# Reading an antibody interface on a penicillinase repressor

The surface that this antibody Fv covers on the penicillinase repressor from Haloferacales spans helices, strands and adjoining loops. It is rich in arginine and lysine, with acidic, polar and a few hydrophobic side chains among them.

Target sequence: MTQWTQLGPREREILAVLRRADAPLTARDLLDAVRRRGDEVAYTTVKRTVDRLVEKGLVERDVETHRGTTRHRYRFDVEVARDRLLPAFAAEVREVLGEPAAERLARAVRTERDGDDGGDADVAGARPRHDDY

Starting design: VH: QVQLVQSGAEVKKPGASVKVSCKASGYTSTSYTIHWVRQAPGQGLEWMGLINHQIGFTKYAPRLQDRVTMTRDTSTSTVYMELSSLRSEDTAVYYCARLDLSPNYYLDYWGQGTTVTVSS VL: DVVMTQSPLSLPVTLGQPASISCKSSQSLVDDDGDIYLNWFQQRPGQSPRRLIYEGSNRASGVPDRFSGSGSGTDFTLKISRVEAEDVGVYYCMQTAQDHRTFGQGTRLEIK

Predicted starting complex, target first:
């Protein structure tokens, strides 16, 4: 069983909207954004979906007072979500496919841009930051 | 049908720790959040925190955050609540609960409760 | 913390008569879009709690229609139109406006 099958299409769409946003959004803002992309969706569907993403720890919810009322605003901090999601995913891969597979996945994710270093020995610089890798 | 089954009653001394388990059965969705709520004898309900079973994300009540730790084991569909530095005031029944938020899915499931007694 | 204050704390009622329980919050539980962050729970003697009302006024699945929730802002009410023997127990309101949920103190409903 993999964790990826746990994020439905609506959840992924809402994360994408939040990822592109310049500021935290209300559920109404999210609804408007989803509808601008051509989807017919009810407010309660959007509200339910983003609140579940908060409960999953993938979306942060800010609670504010606005003119004497409570207001929820939502943001997707990719680094926070990644720090929560990747360890859980790696643990699941390790449980199902074993330690070597989990280590290989972690390595592949870290080295996305370095490519093959067929002849790059001089690129290493003076001191690698091994403990940050 | 969905059930939450908790571990048995515990008797502890002040200063010890307790770890209560909550196992889900009945094959619900693969991603769910478990809340922990406790109730001292003759008292009301107190929310302690939550854990998401799938990714292990937690949120704790501020008054308990220094002493509570929630964990999970995805292979057994089990979550755990551990409370350290126990005091007599921690004597309570501890409940785990699934509290869905969606309108058409506002189904709540509660464990049977676990009595924890802290006495010298 | 959002403080939730229930009244009365003890509510003796004659069978078949209505009951009304008040819950007041220290902050508004209703936002500009009309979302209501208030739930009601029932705990029968010796049992785990169960949700009765969500979002201020919506009955949870399997809850009899004699239960109704109402209110706005900081003032909320749970009503039972005709109290039955199985309604004996303690009733709690709970806010979900903050990540840190809080319950009211509870209202004990008893049959006279």
């Amino acid at each position: 069983m993999t964790q990826w099958t746990q994020l439905g299409p609506r959840e992924r769409e809402i994360l994408a909207v939040l990822r592109r946003a310049d500021a935290p959004l209300t559920a109404r803002d999210l609804l408007d954004a989803v509808r601008r992309r051509g989807d017919e969706v009810a407010y309660t569907t959007v509200k339910r979906t983003v609140d579940r993403l908060v409960e999953k720890g993938l979306v942060e919810r800010d609670v504010e007072t606005h003119r004497g009322t409570t207001r929820h605003r939502y943001r997707f901090d990719v680094e926070v979500a990644r720090d929560r999601l990747l360890p859980a995913f790696a643990a699941e891969v390790r449980e199902v496919l074993g330690e070597p597979a989990a280590e290989r996945l972690a390595r592949a994710v870290r080295t996305e841009r370095d490519g093959d270093d067929g002849g790059d020995a001089d690129v290493a610089g003076a001191r690698p930051r091994h403990d940050d890798y | 049908q969905v059930q939450l089954v908790q571990s048995g009653a515990e008797v502890k001394k002040p200063g010890a720790s307790v770890k209560v388990s909550c196992k889900a059965s009945g094959y619900t969705s693969t991603s769910y959040t478990i809340h922990w709520v406790r109730q001292a004898p003759g008292q009301g309900l107190e929310w302690m925190g939550l854990i998401n079973h799938q990714i292990g994300f937690t949120k704790y009540a501020p008054r308990l955050q220094d002493r509570v730790t929630m964990t999970r084991d995805t292979s057994t569909s089990t979550v755990y609540m551990e409370l350290s530095s126990l005091r007599s005031e921690d004597t309570a029944v501890y409940y785990c609960a699934r509290l869905d938020l969606s309108p058409n899915y506002y189904l709540d499931y509660w464990g049977q409760g676990t009595t924890v007694t802290v006495s010298s | 913390d959002v403080v939730m204050t229930q009244s009365p704390l003890s509510l003796p009622v004659t069978l078949g008569q209505p009951a009304s329980i008040s819950c007041k919050s220290s902050q508004s539980l209703v936002d500009d879009d009309g979302d209501i962050y208030l739930n009601w729970f029932q705990q029968r003697p010796g049992q785990s709690p169960r949700r009765l009302i969500y979002e201020g006024s919506n009955r949870a699945s399997g809850v009899p229609d004699r239960f109704s929730g109402s209110g706005s802002g900081t003032d909320f009410t749970l009503k039972i139109s005709r109290v039955e023997a199985e309604d004996v127990g303690v009733y709690y309101c709970m806010q979900t406006a903050q990540d840190h949920r809080t319950f009211g103190q509870g209202t004990r409903l008893e049959i006279k």

Every structure here is modelled, and every effect on binding is computed from the predicted interface rather than measured. Binder residues carry the prefix VH or VL and are numbered sequentially along each chain; residues without a prefix belong to the target. Each candidate is made from, and compared with, the best design so far, called the reference.

## Candidate 1

Problem: What does VH N52D + VH D100R do to binding?

Solution: Computed binding goes down sharply. In the reference, VH Asn52 of CDR-H2 rests against Lys56, while VH Asp100 of CDR-H3 has no steady partner. An added arginine may be unwelcome on so basic a surface, but the candidate has no reliable pose in which to check this.

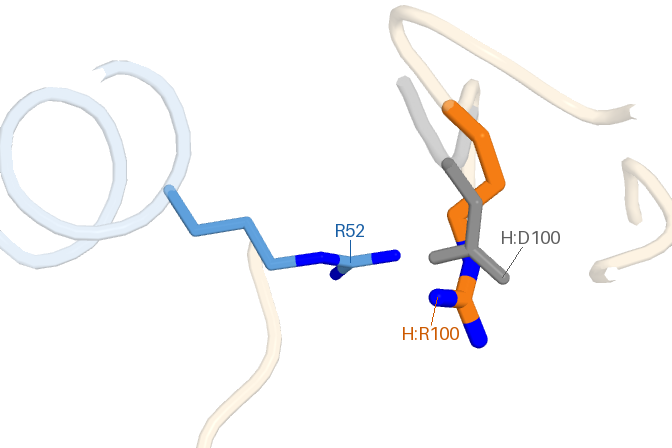
VH D100R is shown near Arg52, with the old side chain in gray, the new one in orange and the target in blue. Each close-up shows one of several predicted models, with close polar atoms joined by dashes; the text counts only contacts that most of the models share.

## Candidate 2

Problem: How does VL D33S + VL Q98D fare?

Solution: It is predicted to weaken binding greatly, and its placement is uncertain. VL Asp33 in CDR-L1 forms a salt bridge with Arg28, and VL Gln98 in CDR-L3 lies against Val63. Serine cannot supply the charge, and aspartate is a poor neighbour for valine, so either mutation could be responsible.

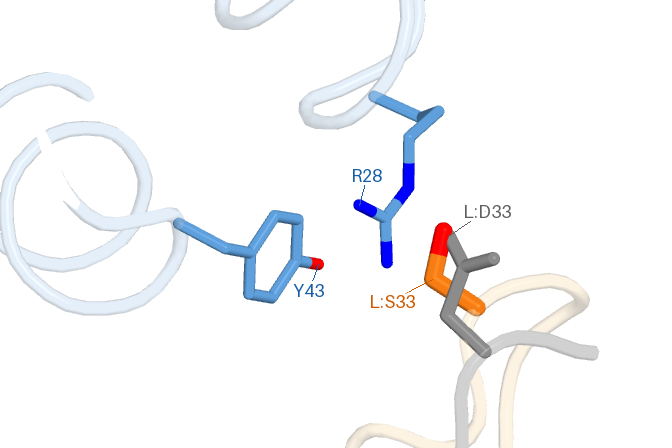
VL D33S is shown with Arg28 and Tyr43.

## Candidate 3

Problem: What should we expect from VH Q54M + VL D99S?

Solution: Computed binding falls a long way. VH Gln54 only grazes Gln6, Lys56 and Ala88, whereas VL Asp99 pairs with the charge of Arg61 on a target strand. Losing that salt bridge is the likelier cause, though no dependable pose confirms it.

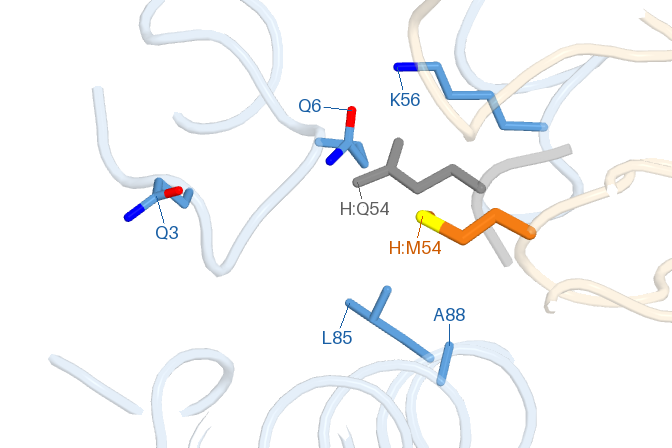
VH Q54M appears among Gln3, Gln6, Lys56, Leu85 and Ala88.

## Candidate 4

Problem: Which way does VH N52L + VL A97V move binding?

Solution: Predicted binding goes far down, and the complex is poorly defined. VH Asn52 sits against Lys56, and VL Ala97 hydrogen-bonds to His72 through its backbone, as valine also could. Both replacements of VH Asn52 accompany large losses, which hints that its small neutral amide suits the spot.

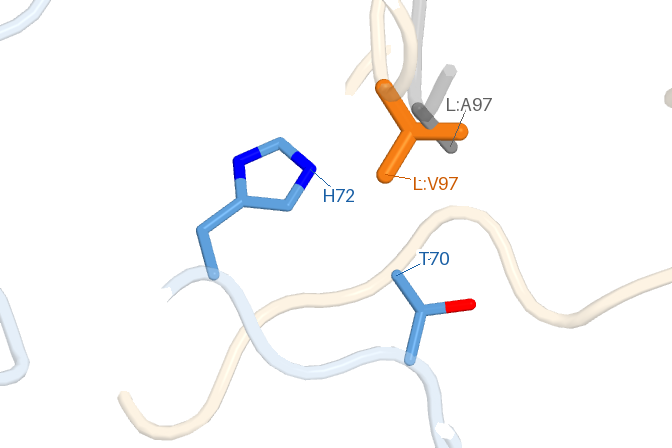
VL A97V is drawn beside Thr70 and His72.

## Candidate 5

Problem: What happens with VH T33K + VH L101I?

Solution: The pair is predicted to weaken binding severely. VH Thr33 in CDR-H1 and VH Leu101 in CDR-H3 both touch the helical Glu55. Lysine might seem a natural partner for glutamate, yet no credible pose emerges. Its length, or the branching of isoleucine near the backbone, may fit badly.

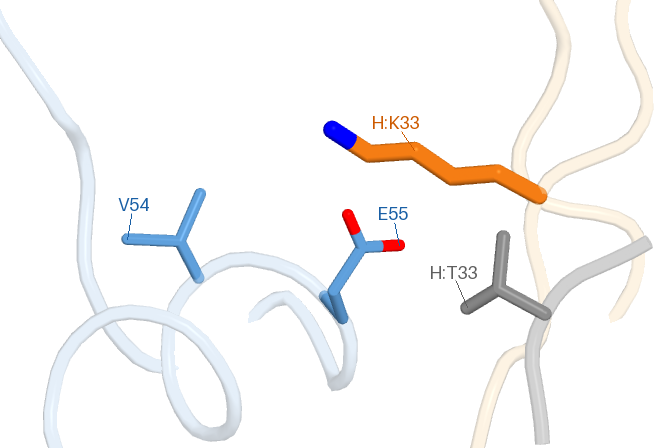
VH T33K is shown with Val54 and Glu55.

## Candidate 6

Problem: How does VH L101F + VL D31R compare with the reference?

Solution: Computed binding drops steeply, leaving the new contacts unknown. VH Leu101 leans on Glu55, while VL Asp31 only brushes Thr69 and Thr70. Reversing a charge in the acidic CDR-L1 could still matter, because that loop faces several basic target residues.

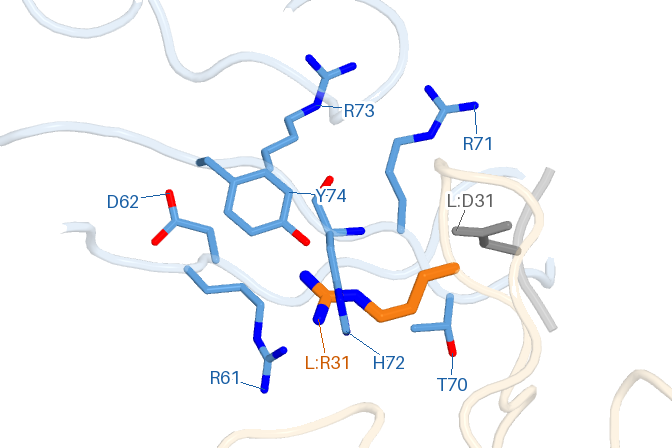
VL D31R is shown with target residues including Arg61, Thr70, Arg71, His72 and Arg73.

## Candidate 7

Problem: What follows from VL D31L + VL D33Q?

Solution: A large weakening of binding is predicted. The mutations remove two negative charges from CDR-L1, one near Thr69 and Thr70 and the other paired with Arg28. Reduced electrostatic attraction is a reasonable inference, although the candidate cannot be placed reliably.

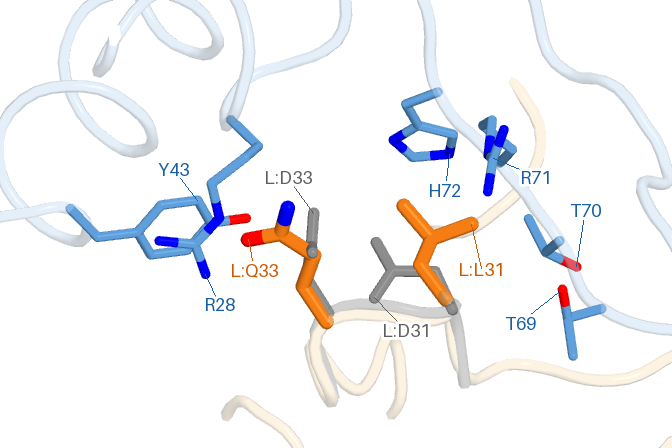
VL D31L + VL D33Q is drawn with Arg28, Tyr43 and the stretch from Thr69 to His72.

## Candidate 8

Problem: What is the effect of VH L101S + VL A97V?

Solution: Computed binding goes up, and this candidate becomes the reference. VL Val97 keeps the backbone hydrogen bond to His72, adds one to Arg61 and nestles against Thr70, plausibly helped by its extra methyl groups. VH Ser101 gives up the leucine's contact with Glu55, while VH Ile55 now reaches Leu58.

Neither mutation can take sole credit. Since VL A97V also occurs in candidate 4, however, suspicion there falls more heavily on VH N52L.

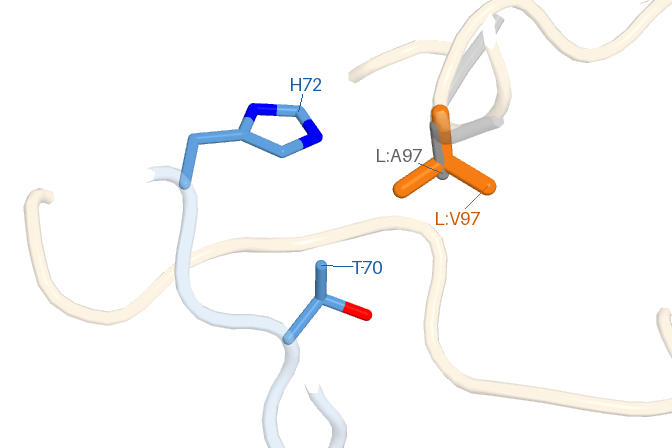
VL A97V is shown next to Thr70 and His72.

## Candidate 9

Problem: Where does VH D100T + VL Y37R take us?

Solution: Computed binding goes down heavily, with no trustworthy pose. VH Asp100 now lies near the like-charged Glu55, so removing its charge looks sensible. But VL Tyr37 in CDR-L1 both presses against and hydrogen-bonds to Lys47 and His72. Arginine would sacrifice the ring and bring positive charge toward the lysine.

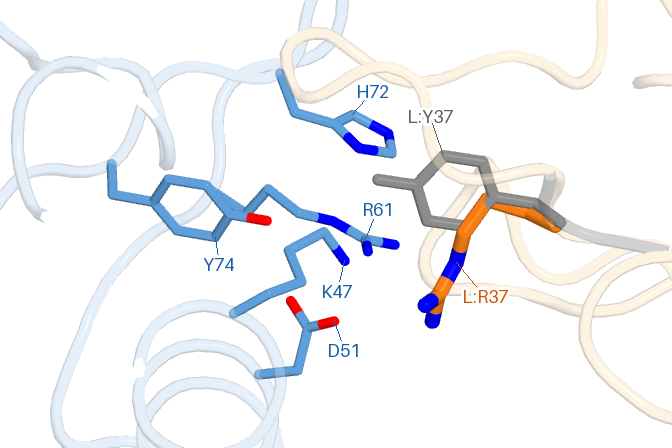
VL Y37R appears with Lys47, Asp51, Arg61, His72 and Tyr74.

## Candidate 10

Problem: What do we get from VL Y37W + VL V97I?

Solution: These mutations are predicted to weaken binding by a wide margin. VL Tyr37 and VL Val97 both engage His72, and both replacements are larger. Crowding is possible, as is a cost from losing the tyrosine hydroxyl, but the modelled complex is too uncertain to tell.

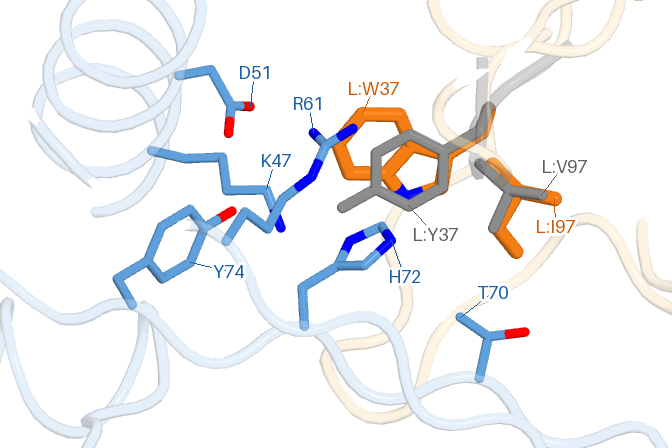
VL Y37W + VL V97I is shown with target residues including Lys47, Arg61, Thr70 and His72.

## Candidate 11

Problem: And what about VH S29F + VL Y37W?

Solution: Computed binding goes down, again without a settled pose. VH Ser29 has no lasting target contact to lose, whereas VL Tyr37 bonds to Lys47 and His72. Tryptophan now accompanies a loss with two different partners, suggesting that it cannot stand in for this tyrosine.

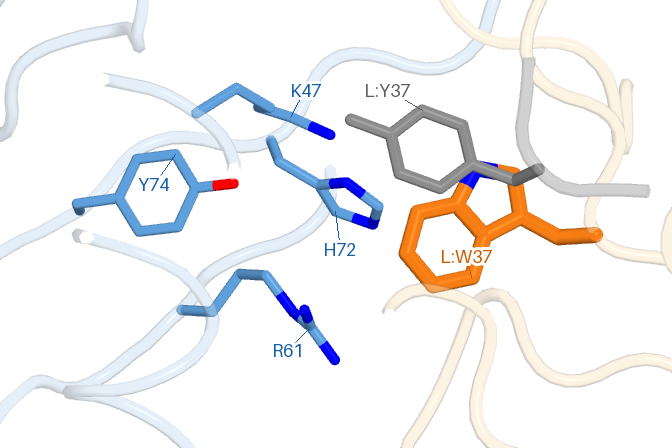
VL Y37W is drawn with Lys47, Arg61, His72 and Tyr74.

## Candidate 12

Problem: How does binding respond to VH Y27F + VH L50Y?

Solution: The pair is predicted to strengthen binding, and both mutations enter the reference. VH position 27 has no steady contact before or after. In CDR-H2, VH Tyr50 reaches Glu55, which the shorter leucine does not, making it the likelier contributor.

The surroundings shift too. VH Thr33 gains a hydrogen bond to Glu55, VH Gln54 gains one to Lys56, and VL Asp32 forms a salt bridge with Arg73. Meanwhile VH Ile55 leaves Leu58, and the backbones of VL Thr96 and VL Val97 release Arg61.

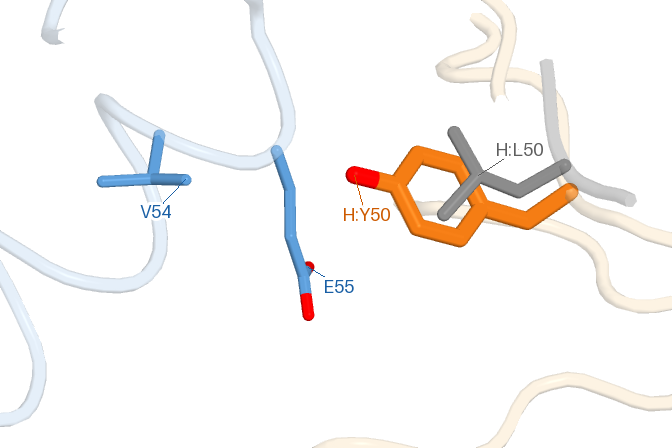
VH L50Y is shown beside Val54 and Glu55.

## Candidate 13

Problem: What comes of VH N104Q + VL Y37F?

Solution: Predicted binding weakens. Neither residue at VH position 104 holds on to the target. VL Phe37 still lies against His72 but, lacking a hydroxyl, loses the hydrogen bonds to Lys47 and His72. VL Asp32 also parts from Arg73, and VL Asp35 from Lys47. The hydroxyl probably helps to position this part of the loop.

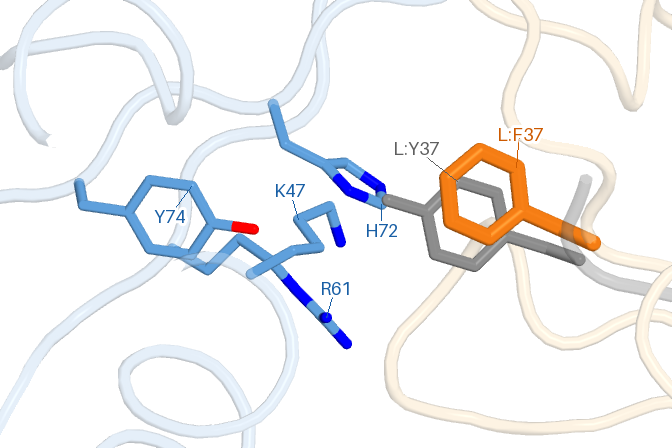
VL Y37F appears with Lys47, Arg61, His72 and Tyr74.

## Candidate 14

Problem: What would you predict for VH F27Y + VH S31D?

Solution: Computed binding goes up, and the candidate is carried forward as the reference. VH position 27 returns to tyrosine, still without a steady contact. Where VH Ser31 offers a hydrogen bond to Lys56, VH Asp31 forms salt bridges with both Arg52 and Lys56. That attraction seems to outweigh the nearby negative charge of Glu11.

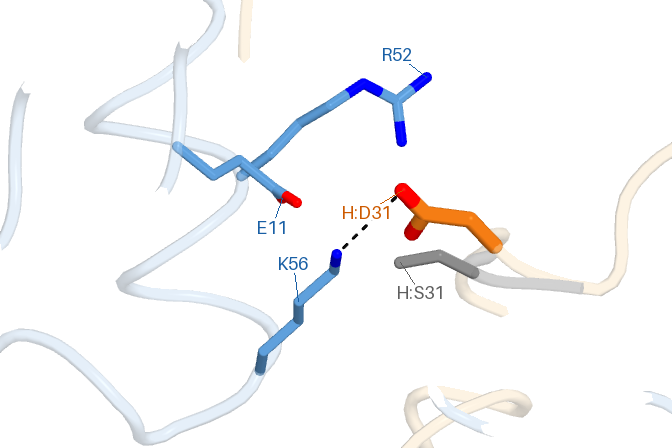
VH S31D is shown with Glu11, Arg52 and Lys56.

## Candidate 15

Problem: How does VH F57P + VH S102T perform?

Solution: It is predicted to weaken binding. VH Phe57 in CDR-H2 covers Lys56, Gly57 and Arg84; proline keeps the first two but misses Arg84, and also constrains the backbone. VH Thr102 touches Arg48 just as serine does, so the lost ring is the more apparent cost. Elsewhere VL Gln98 leaves Val63, while VH Ile55 meets Leu58 and VL Asp32 hydrogen-bonds to Thr69.

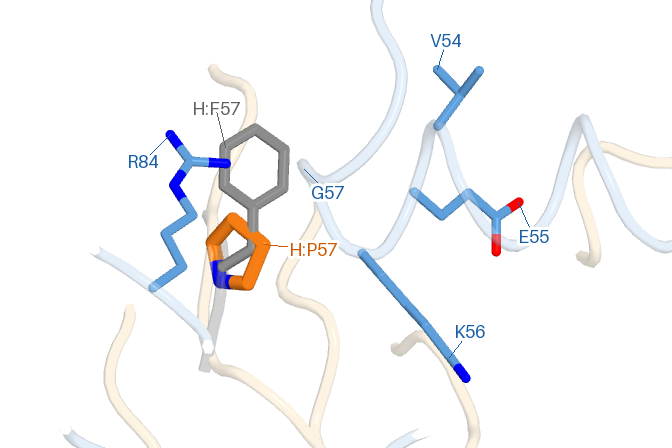
VH F57P is drawn with Val54, Glu55, Lys56, Gly57 and Arg84.

## Candidate 16

Problem: What is the verdict on VH S29K + VH S101Y?

Solution: Computed binding is essentially unchanged, so the reference stays. VH Ser29 skims Gln3, and lysine finds no steady partner. VH Ser101 by now hydrogen-bonds to Glu55 through both backbone and side chain, whereas tyrosine only brushes Arg48 and Asp51. VH Ser102 loses Arg48, and VH Ser75 gains a hydrogen bond to Glu95. These contacts do not readily explain the even result.

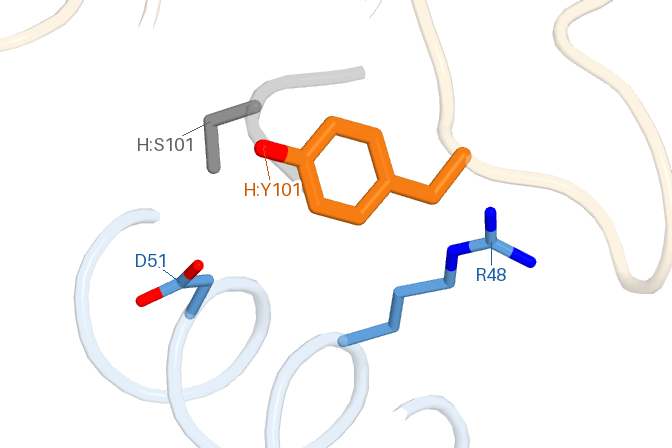
VH S101Y is shown near Arg48 and Asp51.

## Candidate 17

Problem: What does VH I55T + VL D31G bring?

Solution: Computed binding goes down drastically, and no convincing pose remains. VH Ile55 lies against Lys56 and Arg84, and threonine offers less nonpolar surface for their long side chains. VL Asp31 makes only glancing contact with Lys47, Thr70 and His72, but glycine removes its charge and may loosen the loop. Either change could explain the loss.

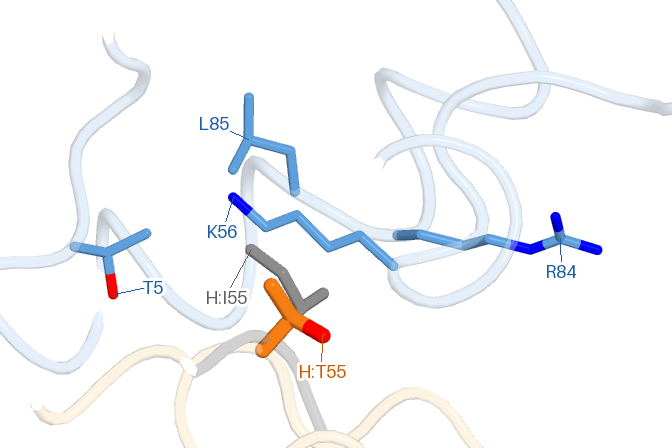
VH I55T appears with Thr5, Lys56, Arg84 and Leu85.

## The resulting design

Candidate 14 ranks highest, differing from the start by VH S31D + VH L50Y + VH L101S + VL A97V. Its computed binding is far stronger than that of the starting design, and its interface is predicted with moderate confidence.

Final design: VH: QVQLVQSGAEVKKPGASVKVSCKASGYTSTDYTIHWVRQAPGQGLEWMGYINHQIGFTKYAPRLQDRVTMTRDTSTSTVYMELSSLRSEDTAVYYCARLDSSPNYYLDYWGQGTTVTVSS VL: DVVMTQSPLSLPVTLGQPASISCKSSQSLVDDDGDIYLNWFQQRPGQSPRRLIYEGSNRASGVPDRFSGSGSGTDFTLKISRVEAEDVGVYYCMQTVQDHRTFGQGTRLEIK

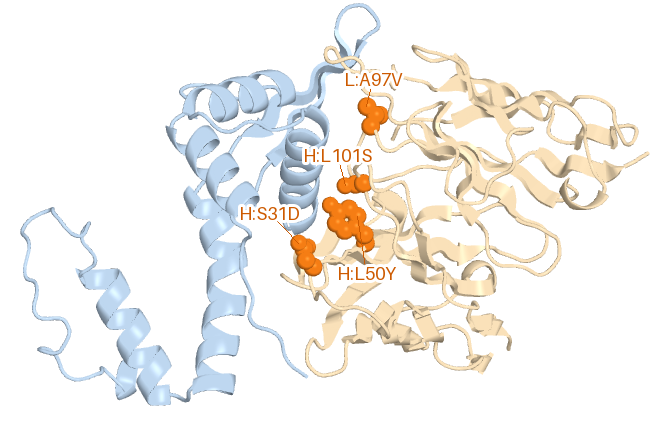
The whole final complex is shown with the target in pale blue, the binder in pale orange and the side chains that differ from the start as orange spheres.

## What does this target want from a binder?

On the helical patch, the predictions favor an acid at VH 31 for Arg52 and Lys56, and tyrosine at VH 50 against Glu55. They favor keeping neutral polar groups at VH Thr33 and VH Asn52, and nonpolar bulk at VH Ile55 and VH Phe57 over Lys56 and Arg84. VH 101 appears less particular, with serine and tyrosine designs faring alike.

Toward the strands and their loop, they favor valine at VL 97 against Thr70, and both the ring and hydroxyl of VL Tyr37 for Lys47 and His72. Acidic side chains complete this side: VL Asp32 pairs with Arg71 and Arg73, VL Asp35 bonds to Tyr43, and VL Asp99 pairs with Arg61.

The predictions argue against replacing VL Tyr37 or VH Asn52, trimming the nonpolar side chains of CDR-H2, or stripping acids from the light-chain loops, even VL Asp31 and VL Asp33, which lack firm contacts in the final model. Because the mutations come in pairs, each of these preferences remains an inference.